The target was the bacterial acetyltransferase EpsM.

Target sequence: MIIEFEGKTPRIHPTAWIAPTAVIIGDVEIGPDSSVFYGCVLRADVNAIRIGARTNIQDNSVLHVDGNAPCILGDDVTVGHMALVHGTTVGNGTLVGMKSTLLSRSVIGEGALIAAGAVVLEDMEIPDRALAAGVPAKIRRELSEEQSAGFIPHAGRYVELSKRHNAALGE

Starting nanobody, numbered sequentially along its chain: QLQLVESGGGLVQAGGSLRLSCTASGSFYQMGWFRQGPGKEREFVAVIYSSEGWTYYVDSVKGRFTISRDNAKNTLYLQMNSLKSEDTAVYYCAAASDIDSLKYYWGKGTRVTVSS

In silico complex, binder last:
């Protein structure tokens, strides 16, 4: 469901896939080959949501914003099931683990891993290639180059899967 | 045990062509190529997916490299054309067994040297 809010309508690249049960509201941009899975809510009512290319937002995740904190996801980002990404900037090729919470004005670098269930506090900075975990999240270690580089084709697996979902729904 | 066996590396002049192969001992959800140049980090090059042959390339190789697979032989190929000195690297075959796997299976690497 695509909803205009206060004169702003979501702009979704033609090659992106949005599940029928996803709700996308207001000042949202979604880049090519990106996907928003079932039950997601992307609500850009008091600031912008910007999503790059080949990024996947998995089932029942929520993206929201603050007046001073847009939600910006780069290219090849994976947002696992039931995650909350709230006014956060997430660098290219980062994997945001399922059920994690990213709070306003946090900044996540490129090729990072936010572990499942982690809570990244407001204003927290997670460096490139960092593994962050826990409640509240702490930087646990640096990922190897191979681990971080692998998140790009990981997001690509969801590009392919989203196209299969689109086909199964009757186009 | 699932294994990846690479071949096809070598010395080639700039502007030349080379074809890499990677034979897998079983099926993988996704297969691809990474490379590591001298003094550089390992980088993603190209990937091909199991179901429809959908492909993706890093920008620096688009139009010059072609990834393909022969499903009957479980073999992945990388056709490298118009080679440049910056393509000099060890090339690694990589595979993932599942949609959400964070673990890759890696080949031993095959060396490609592009001379001017």
């Amino acid at each position: 469901m695509i909803i205009e809010f206060e004169g702003k309508t979501p702009r979704i690249h033609p090659t992106a896939w949005i599940a029928p049960t996803a709700v996308i509201i207001g000042d949202v941009e979604i880049g090519p080959d990106s996907s928003v899975f079932y039950g997601c809510v992307l609500r850009a009512d008091v600031n912008a949501i910007r999503i790059g290319a080949r990024t996947n937002i998995q089932d029942n995740s929520v993206l929201h914003v603050d007046g001073n904190a847009p939600c910006i996801l780069g290219d090849d980002v994976t947002v696992g099931h039931m995650a909350l990404v709230h006014g956060t900037t997430v660098g290219n090729g980062t994997l945001v683990g399922m059920k994690s919470t990213l709070l306003s004005r946090s900044v996540i670098g490129e090729g990072a891993l936010i572990a499942a269930g982690a809570v990244v506090l407001e204003d927290m900075e997670i460096p490139d290639r960092a593994l962050a975990a826990g409640v509240p999240a702490k930087i646990r270690r640096e990922l190897s180059e191979e681990q971080s580089a692998g998140f790009i084709p990981h997001a690509g697996r969801y590009v392919e899967l989203s196209k299969r979902h689109n086909a199964a729904l009757g186009e | 045990q699932l294994q990846l066996v690479e071949s096809g590396g070598g010395l080639v002049q700039a502007g030349g062509s080379l074809r890499l192969s990677c034979t897998a001992s079983g099926s993988f959800y996704q297969m691809g190529w990474f490379r590591q140049g001298p003094g550089k980090e390992r980088e993603f090059v190209a990937v091909i997916y199991s179901s429809e042959g959908w492909t993706y390339y890093v920008d620096s190789v688009k139009g010059r490299f072609t990834i393909s697979r022969d499903n009957a032989k479980n073999t992945l190929y990388l056709q490298m054309n118009s080679l440049k000195s910056e393509d000099t690297a060890v090339y690694y075959c990589a595979a993932a067994s599942d949609i959400d796997s964070l673990k890759y299976y890696w080949g031993k690497g095959t060396r490609v040297t592009v001379s001017s």

All structures and binding outcomes described here were predicted by computation, and none was measured in an assay.

The first step put proline in place of the binder's Ile99 and arginine in place of Tyr104, and it scored far below the starting baseline. Both original residues had hydrogen-bonded to target Arg157, Ile99 through its backbone. The variant could not be placed reliably. Proline may have distorted the loop, or the new arginine may have been repelled by Arg157.

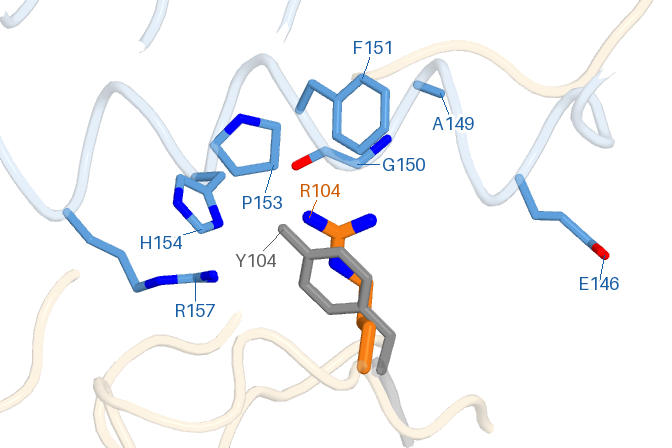
Arginine (orange) in place of Tyr104 (gray), overlaid on the baseline pose, with target residues including Gly150 and Arg157 in blue. Throughout, dashed lines are the polar contacts of just the one model drawn; the text counts only contacts that most of the models share.

Threonine in place of Ser51, with leucine in place of Asp98, was strongly disfavored by the calculation. Binder Ser51 had hydrogen-bonded to target Glu160, and the Asp98 backbone to target Arg157. No dependable complex emerged, so the fate of those bonds was unknown.

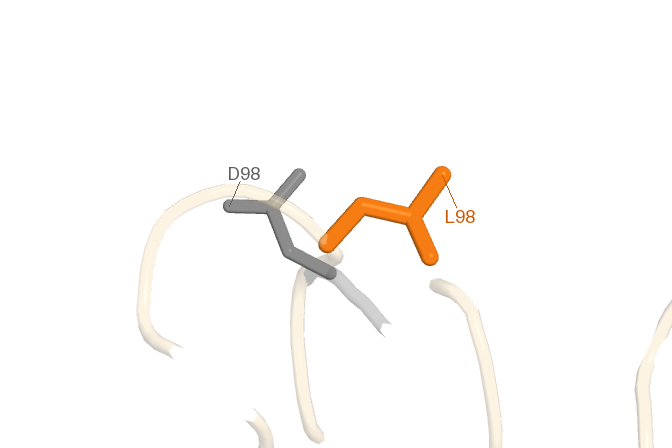
Leucine in place of Asp98, overlaid on the baseline pose, with no target residue close enough to draw.

Tyrosine in place of Ala96 gave a much poorer predicted binder. The alanine had only grazed target Arg157, and the variant had no well-defined binding mode. An aromatic ring probably needed more room than this site offered.

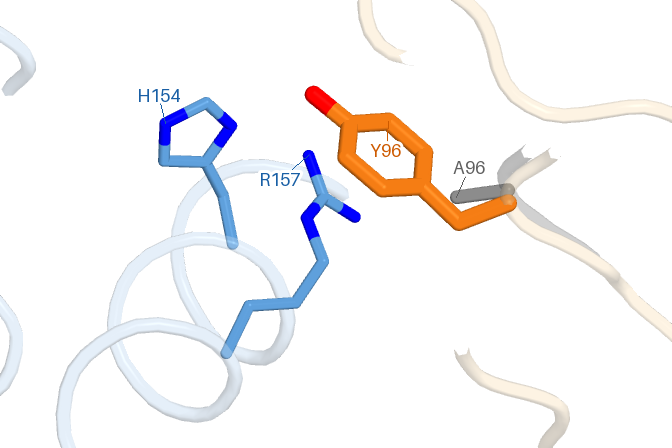
Tyrosine in place of Ala96, overlaid on the baseline pose beside target His154 and Arg157.

With leucine in place of both Ile99 and Ser101, the design scored far below the baseline. Both binder positions had made backbone hydrogen bonds to target Arg157, and Ile99 had also rested against target Tyr158 and Leu161. The new arrangement was uncertain, but altered branching or added bulk may have displaced this backbone.

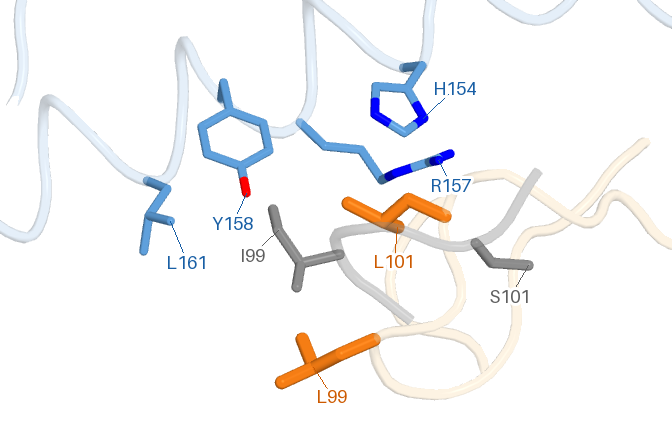
Leucine in place of Ile99 and Ser101, overlaid on the baseline pose near target His154, Arg157, Tyr158 and Leu161.

Isoleucine in place of Ser50, with arginine in place of Tyr104, was disfavored. Binder Ser50 had scarcely reached target Glu160, whereas Tyr104 had lain against target Gly150 and hydrogen-bonded to its backbone. Neither Arg104 variant yielded a reliable complex, which cast suspicion on that edit without isolating it.

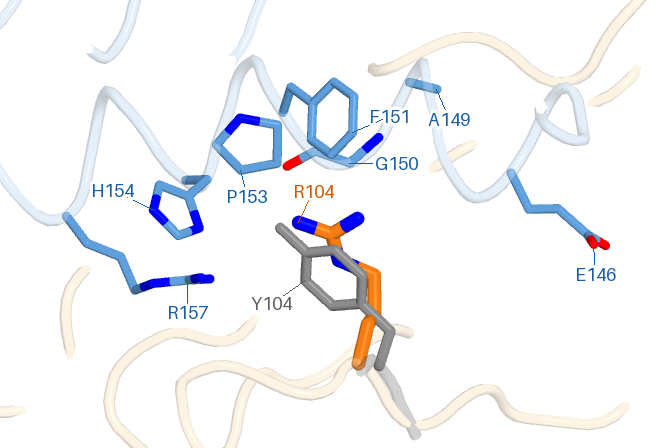
Arginine in place of Tyr104, overlaid on the baseline pose near target Gly150, Pro153 and Arg157.

Glutamate in place of Tyr29 scored far below the baseline. The binder's tyrosine had leaned on target Arg157 and hydrogen-bonded to target Arg164. An acid might seem suited to two arginines, but the variant found no clear placement, suggesting that the ring's shape and reach mattered more than charge here.

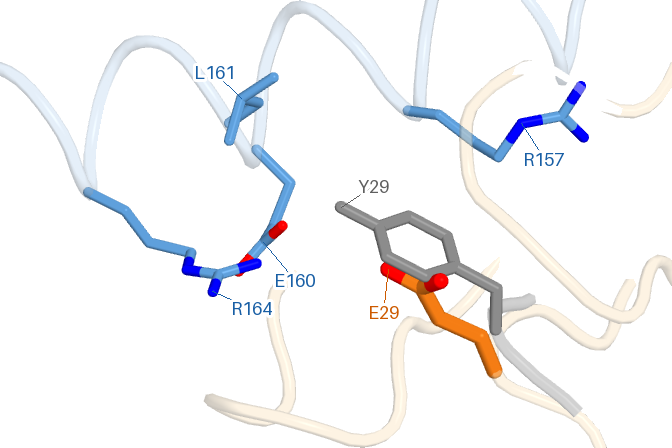
Glutamate in place of Tyr29, with target Arg157, Glu160, Leu161 and Arg164.

Aspartate in place of Gln30 was favored by the calculation and became the baseline. The glutamine had packed against and hydrogen-bonded to target Pro153 and Arg157, while the aspartate formed a salt bridge with Arg157. This charge pairing apparently outweighed the losses, which included binder Tyr49's hydrogen bond to the target Gly156 backbone and binder Asp100's packing against target Tyr158.

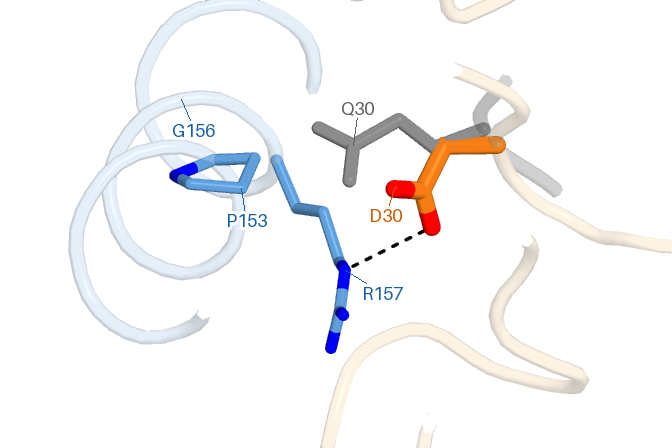
Aspartate in place of Gln30, with target Pro153, Gly156 and Arg157.

Arginine in place of Asp30, with tyrosine in place of Ile99, made a much poorer predicted binder. No trustworthy pose was obtained. The first edit replaced target Arg157's salt-bridge partner with a like charge, a plausible cause, although the larger ring at binder position 99 could also have crowded the target helix.

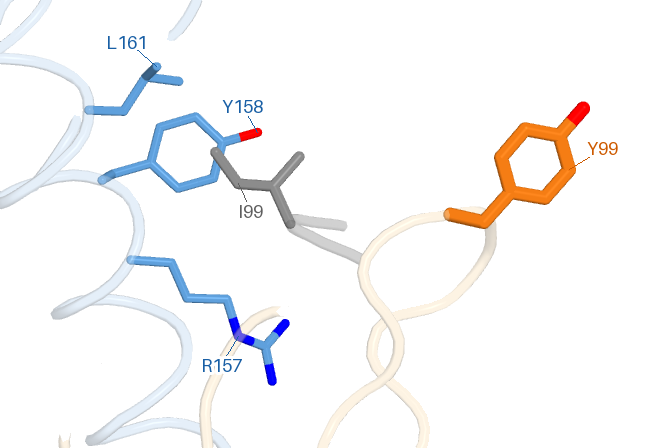
Tyrosine in place of Ile99, overlaid on the baseline pose beside target Arg157, Tyr158 and Leu161.

Serine in place of Glu52 scored below the baseline. The glutamate had made no persistent contact, whereas the serine touched and hydrogen-bonded to target Glu160. Elsewhere, binder Ser101 lost its backbone hydrogen bond to target Arg157, so the local gain may have cost a more useful interaction.

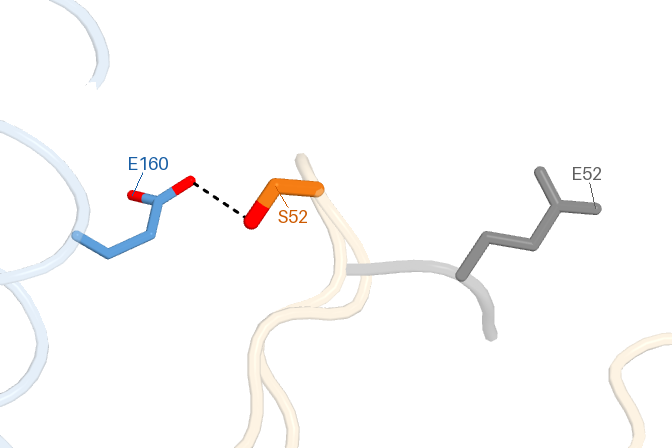
Serine in place of Glu52 beside target Glu160, with the baseline binder overlaid on the new pose.

Leucine in place of Tyr49, with threonine in place of Asp100, was heavily disfavored. Binder Tyr49 had covered target Gly156 and hydrogen-bonded to the target backbone at Pro153 and Arg157, while Asp100 had bonded to target Tyr158. The variant's pose was unresolved, but leucine's inability to form side-chain hydrogen bonds may have contributed.

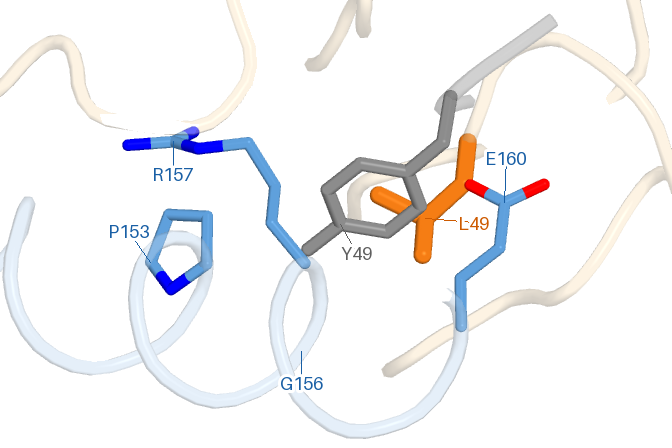
Leucine in place of Tyr49, with target Pro153, Gly156, Arg157 and Glu160.

The next step, serine in place of Tyr49 and valine in place of Ile99, scored far below the baseline. Ser49 engaged target Glu160 instead of the helix backbone. Val99 kept the backbone bond to target Arg157 but no longer reached Leu161. Binder Phe44 also moved from target Ile152 and Pro153 to Ala149, suggesting that the smaller side chains changed how the binder sat.

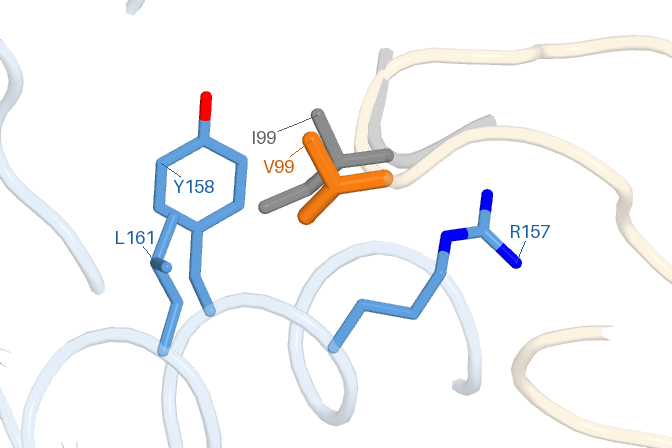
Valine in place of Ile99, with target Arg157, Tyr158 and Leu161.

Glutamine in place of Ser51, with aspartate in place of Ile99, gave a better predicted binder, and both edits were carried forward. Neither new residue contacted the target steadily, so Ile99's interactions were lost. The pose shifted: binder Glu52 gained a salt bridge with target Arg157, and binder Trp54 settled against target Leu161 and Arg164. These gains may have offset the loss of binder Tyr29's packing on Arg157 and binder Glu41's salt bridge with target Arg129. Neither edit could be credited alone.

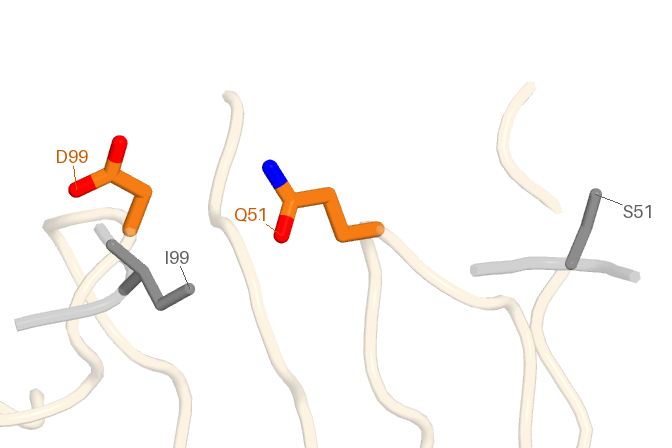
Aspartate in place of Ile99 and glutamine in place of Ser51, with the earlier binder overlaid on the new pose and no target residue within drawing range.

With threonine in place of Ser97 and asparagine in place of Lys103, the design scored above the baseline and replaced it. Neither binder position had a lasting target contact before or after, so the contacts did not explain the gain.

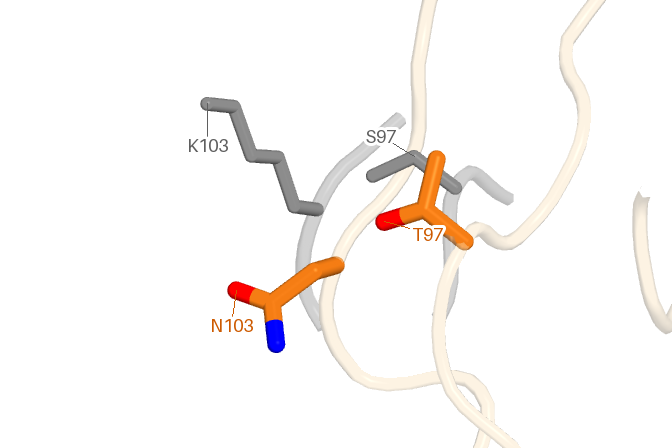
Asparagine in place of Lys103 and threonine in place of Ser97, with no target residue near enough to show.

Histidine in place of Gln51, with isoleucine in place of Asp99, was strongly disfavored. His51 met target Glu160 and Arg164, and Ile99 regained contact with target Arg157 and Leu161. However, binder Glu52 lost its salt bridge, and binder Trp54 left Leu161 and Arg164. The pair appeared to undo much of the earlier rearrangement.

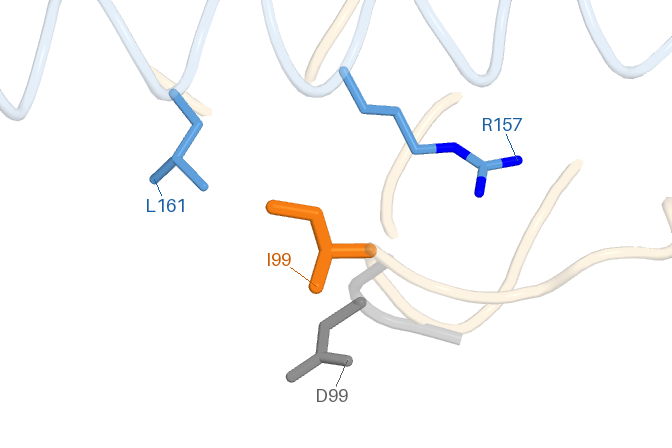
Isoleucine in place of Asp99 beside target Arg157 and Leu161, with the baseline binder overlaid on the new pose.

Histidine in place of Gln51, this time with serine in place of Asp98, made a poorer predicted binder. None of these residues, old or new, touched the target consistently, leaving the decline unexplained.

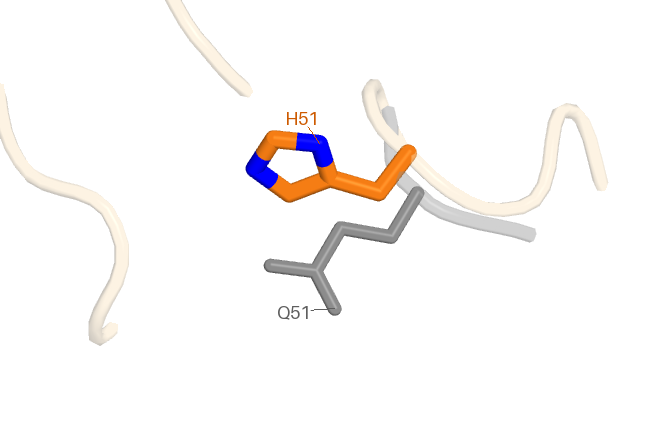
Histidine in place of Gln51, with no target residue close enough to draw.

A step combining histidine in place of Gln51 with serine in place of Glu52 scored far below the baseline. His51 hydrogen-bonded to target Arg164 and Ser52 to target Glu160. These bonds apparently could not compensate for losing Glu52's salt bridge with target Arg157 and some packing by binder Trp54 and Tyr56.

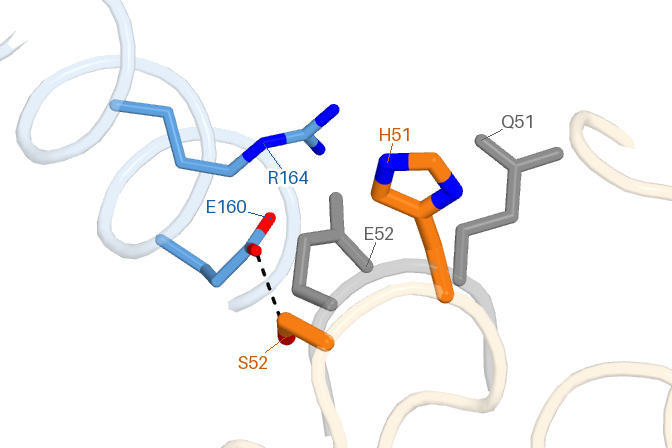
Serine in place of Glu52 and histidine in place of Gln51 near target Glu160 and Arg164, with the baseline binder overlaid on the new pose.

Threonine in place of Asp30, with histidine in place of Ser101, was heavily disfavored by the calculation. Binder Asp30 had paired with target Arg157, which Ser101 only brushed. The complex could not be modelled with confidence, and either the missing charge or the added ring could have been responsible.

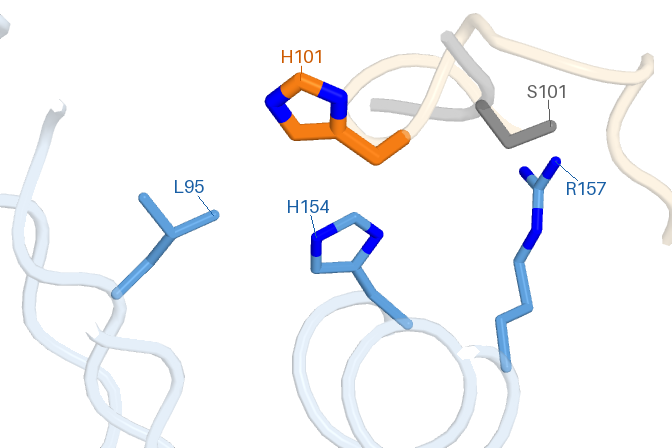
Histidine in place of Ser101, with target Leu95, His154 and Arg157.

Serine in place of Trp54, with asparagine in place of Asp100, scored about level with the baseline and was not kept. Ser54 gave up the tryptophan's packing against target Glu160, Leu161 and Arg164, while binder position 100 stayed in marginal contact with target His154. The tryptophan may therefore have mattered less than its contacts implied, unless the asparagine compensated.

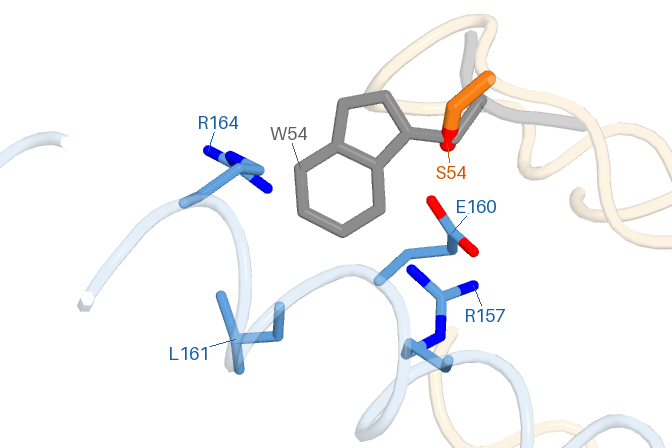
Serine in place of Trp54, with target Arg157, Glu160, Leu161 and Arg164.

The best design overall carried Asp30, Gln51, Thr97, Asp99 and Asn103. It was a far better predicted binder than the start, and its interface was modelled with confidence.

Final sequence: QLQLVESGGGLVQAGGSLRLSCTASGSFYDMGWFRQGPGKEREFVAVIYSQEGWTYYVDSVKGRFTISRDNAKNTLYLQMNSLKSEDTAVYYCAAATDDDSLNYYWGKGTRVTVSS

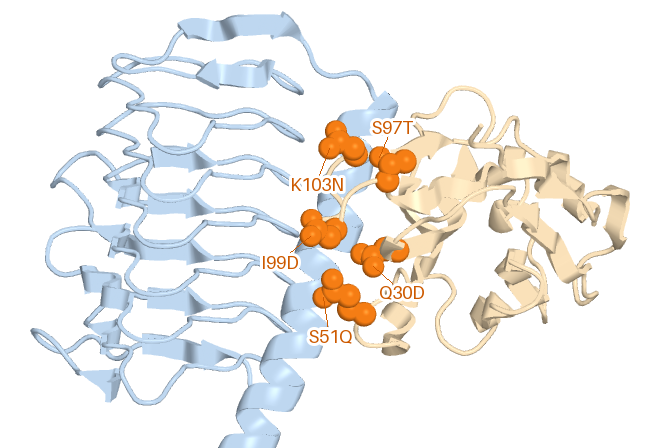
The whole final complex, with the target pale blue, the binder pale orange and side chains that differ from the start as orange spheres.

The predictions favored a binder that met target Arg157 with acidic side chains, Asp30 and Glu52, and covered the surrounding helical surface with aromatic ones. Binder Tyr49 combined packing with hydrogen bonds to the target backbone, and Tyr104 lay against target Gly150. Variants replacing either scored lower, though always with a second edit. Among unedited binder positions, Phe34 and Phe44 covered target Pro153, Tyr56 covered target Gly156 and Val159, and Arg42 and Trp106 engaged target Glu146.

The calculation also favored the binder pairs Gln51 with Asp99 and Thr97 with Asn103, despite their lack of steady contacts. It disfavored tyrosine at binder position 96, glutamate at 29 and serine at 52 as single edits. Paired edits further argued against arginine at 30 or 104, histidine at 51 and bulky residues at 101. New hydrogen bonds to target Glu160 or Arg164 were not favored when they came at the expense of contacts with Arg157.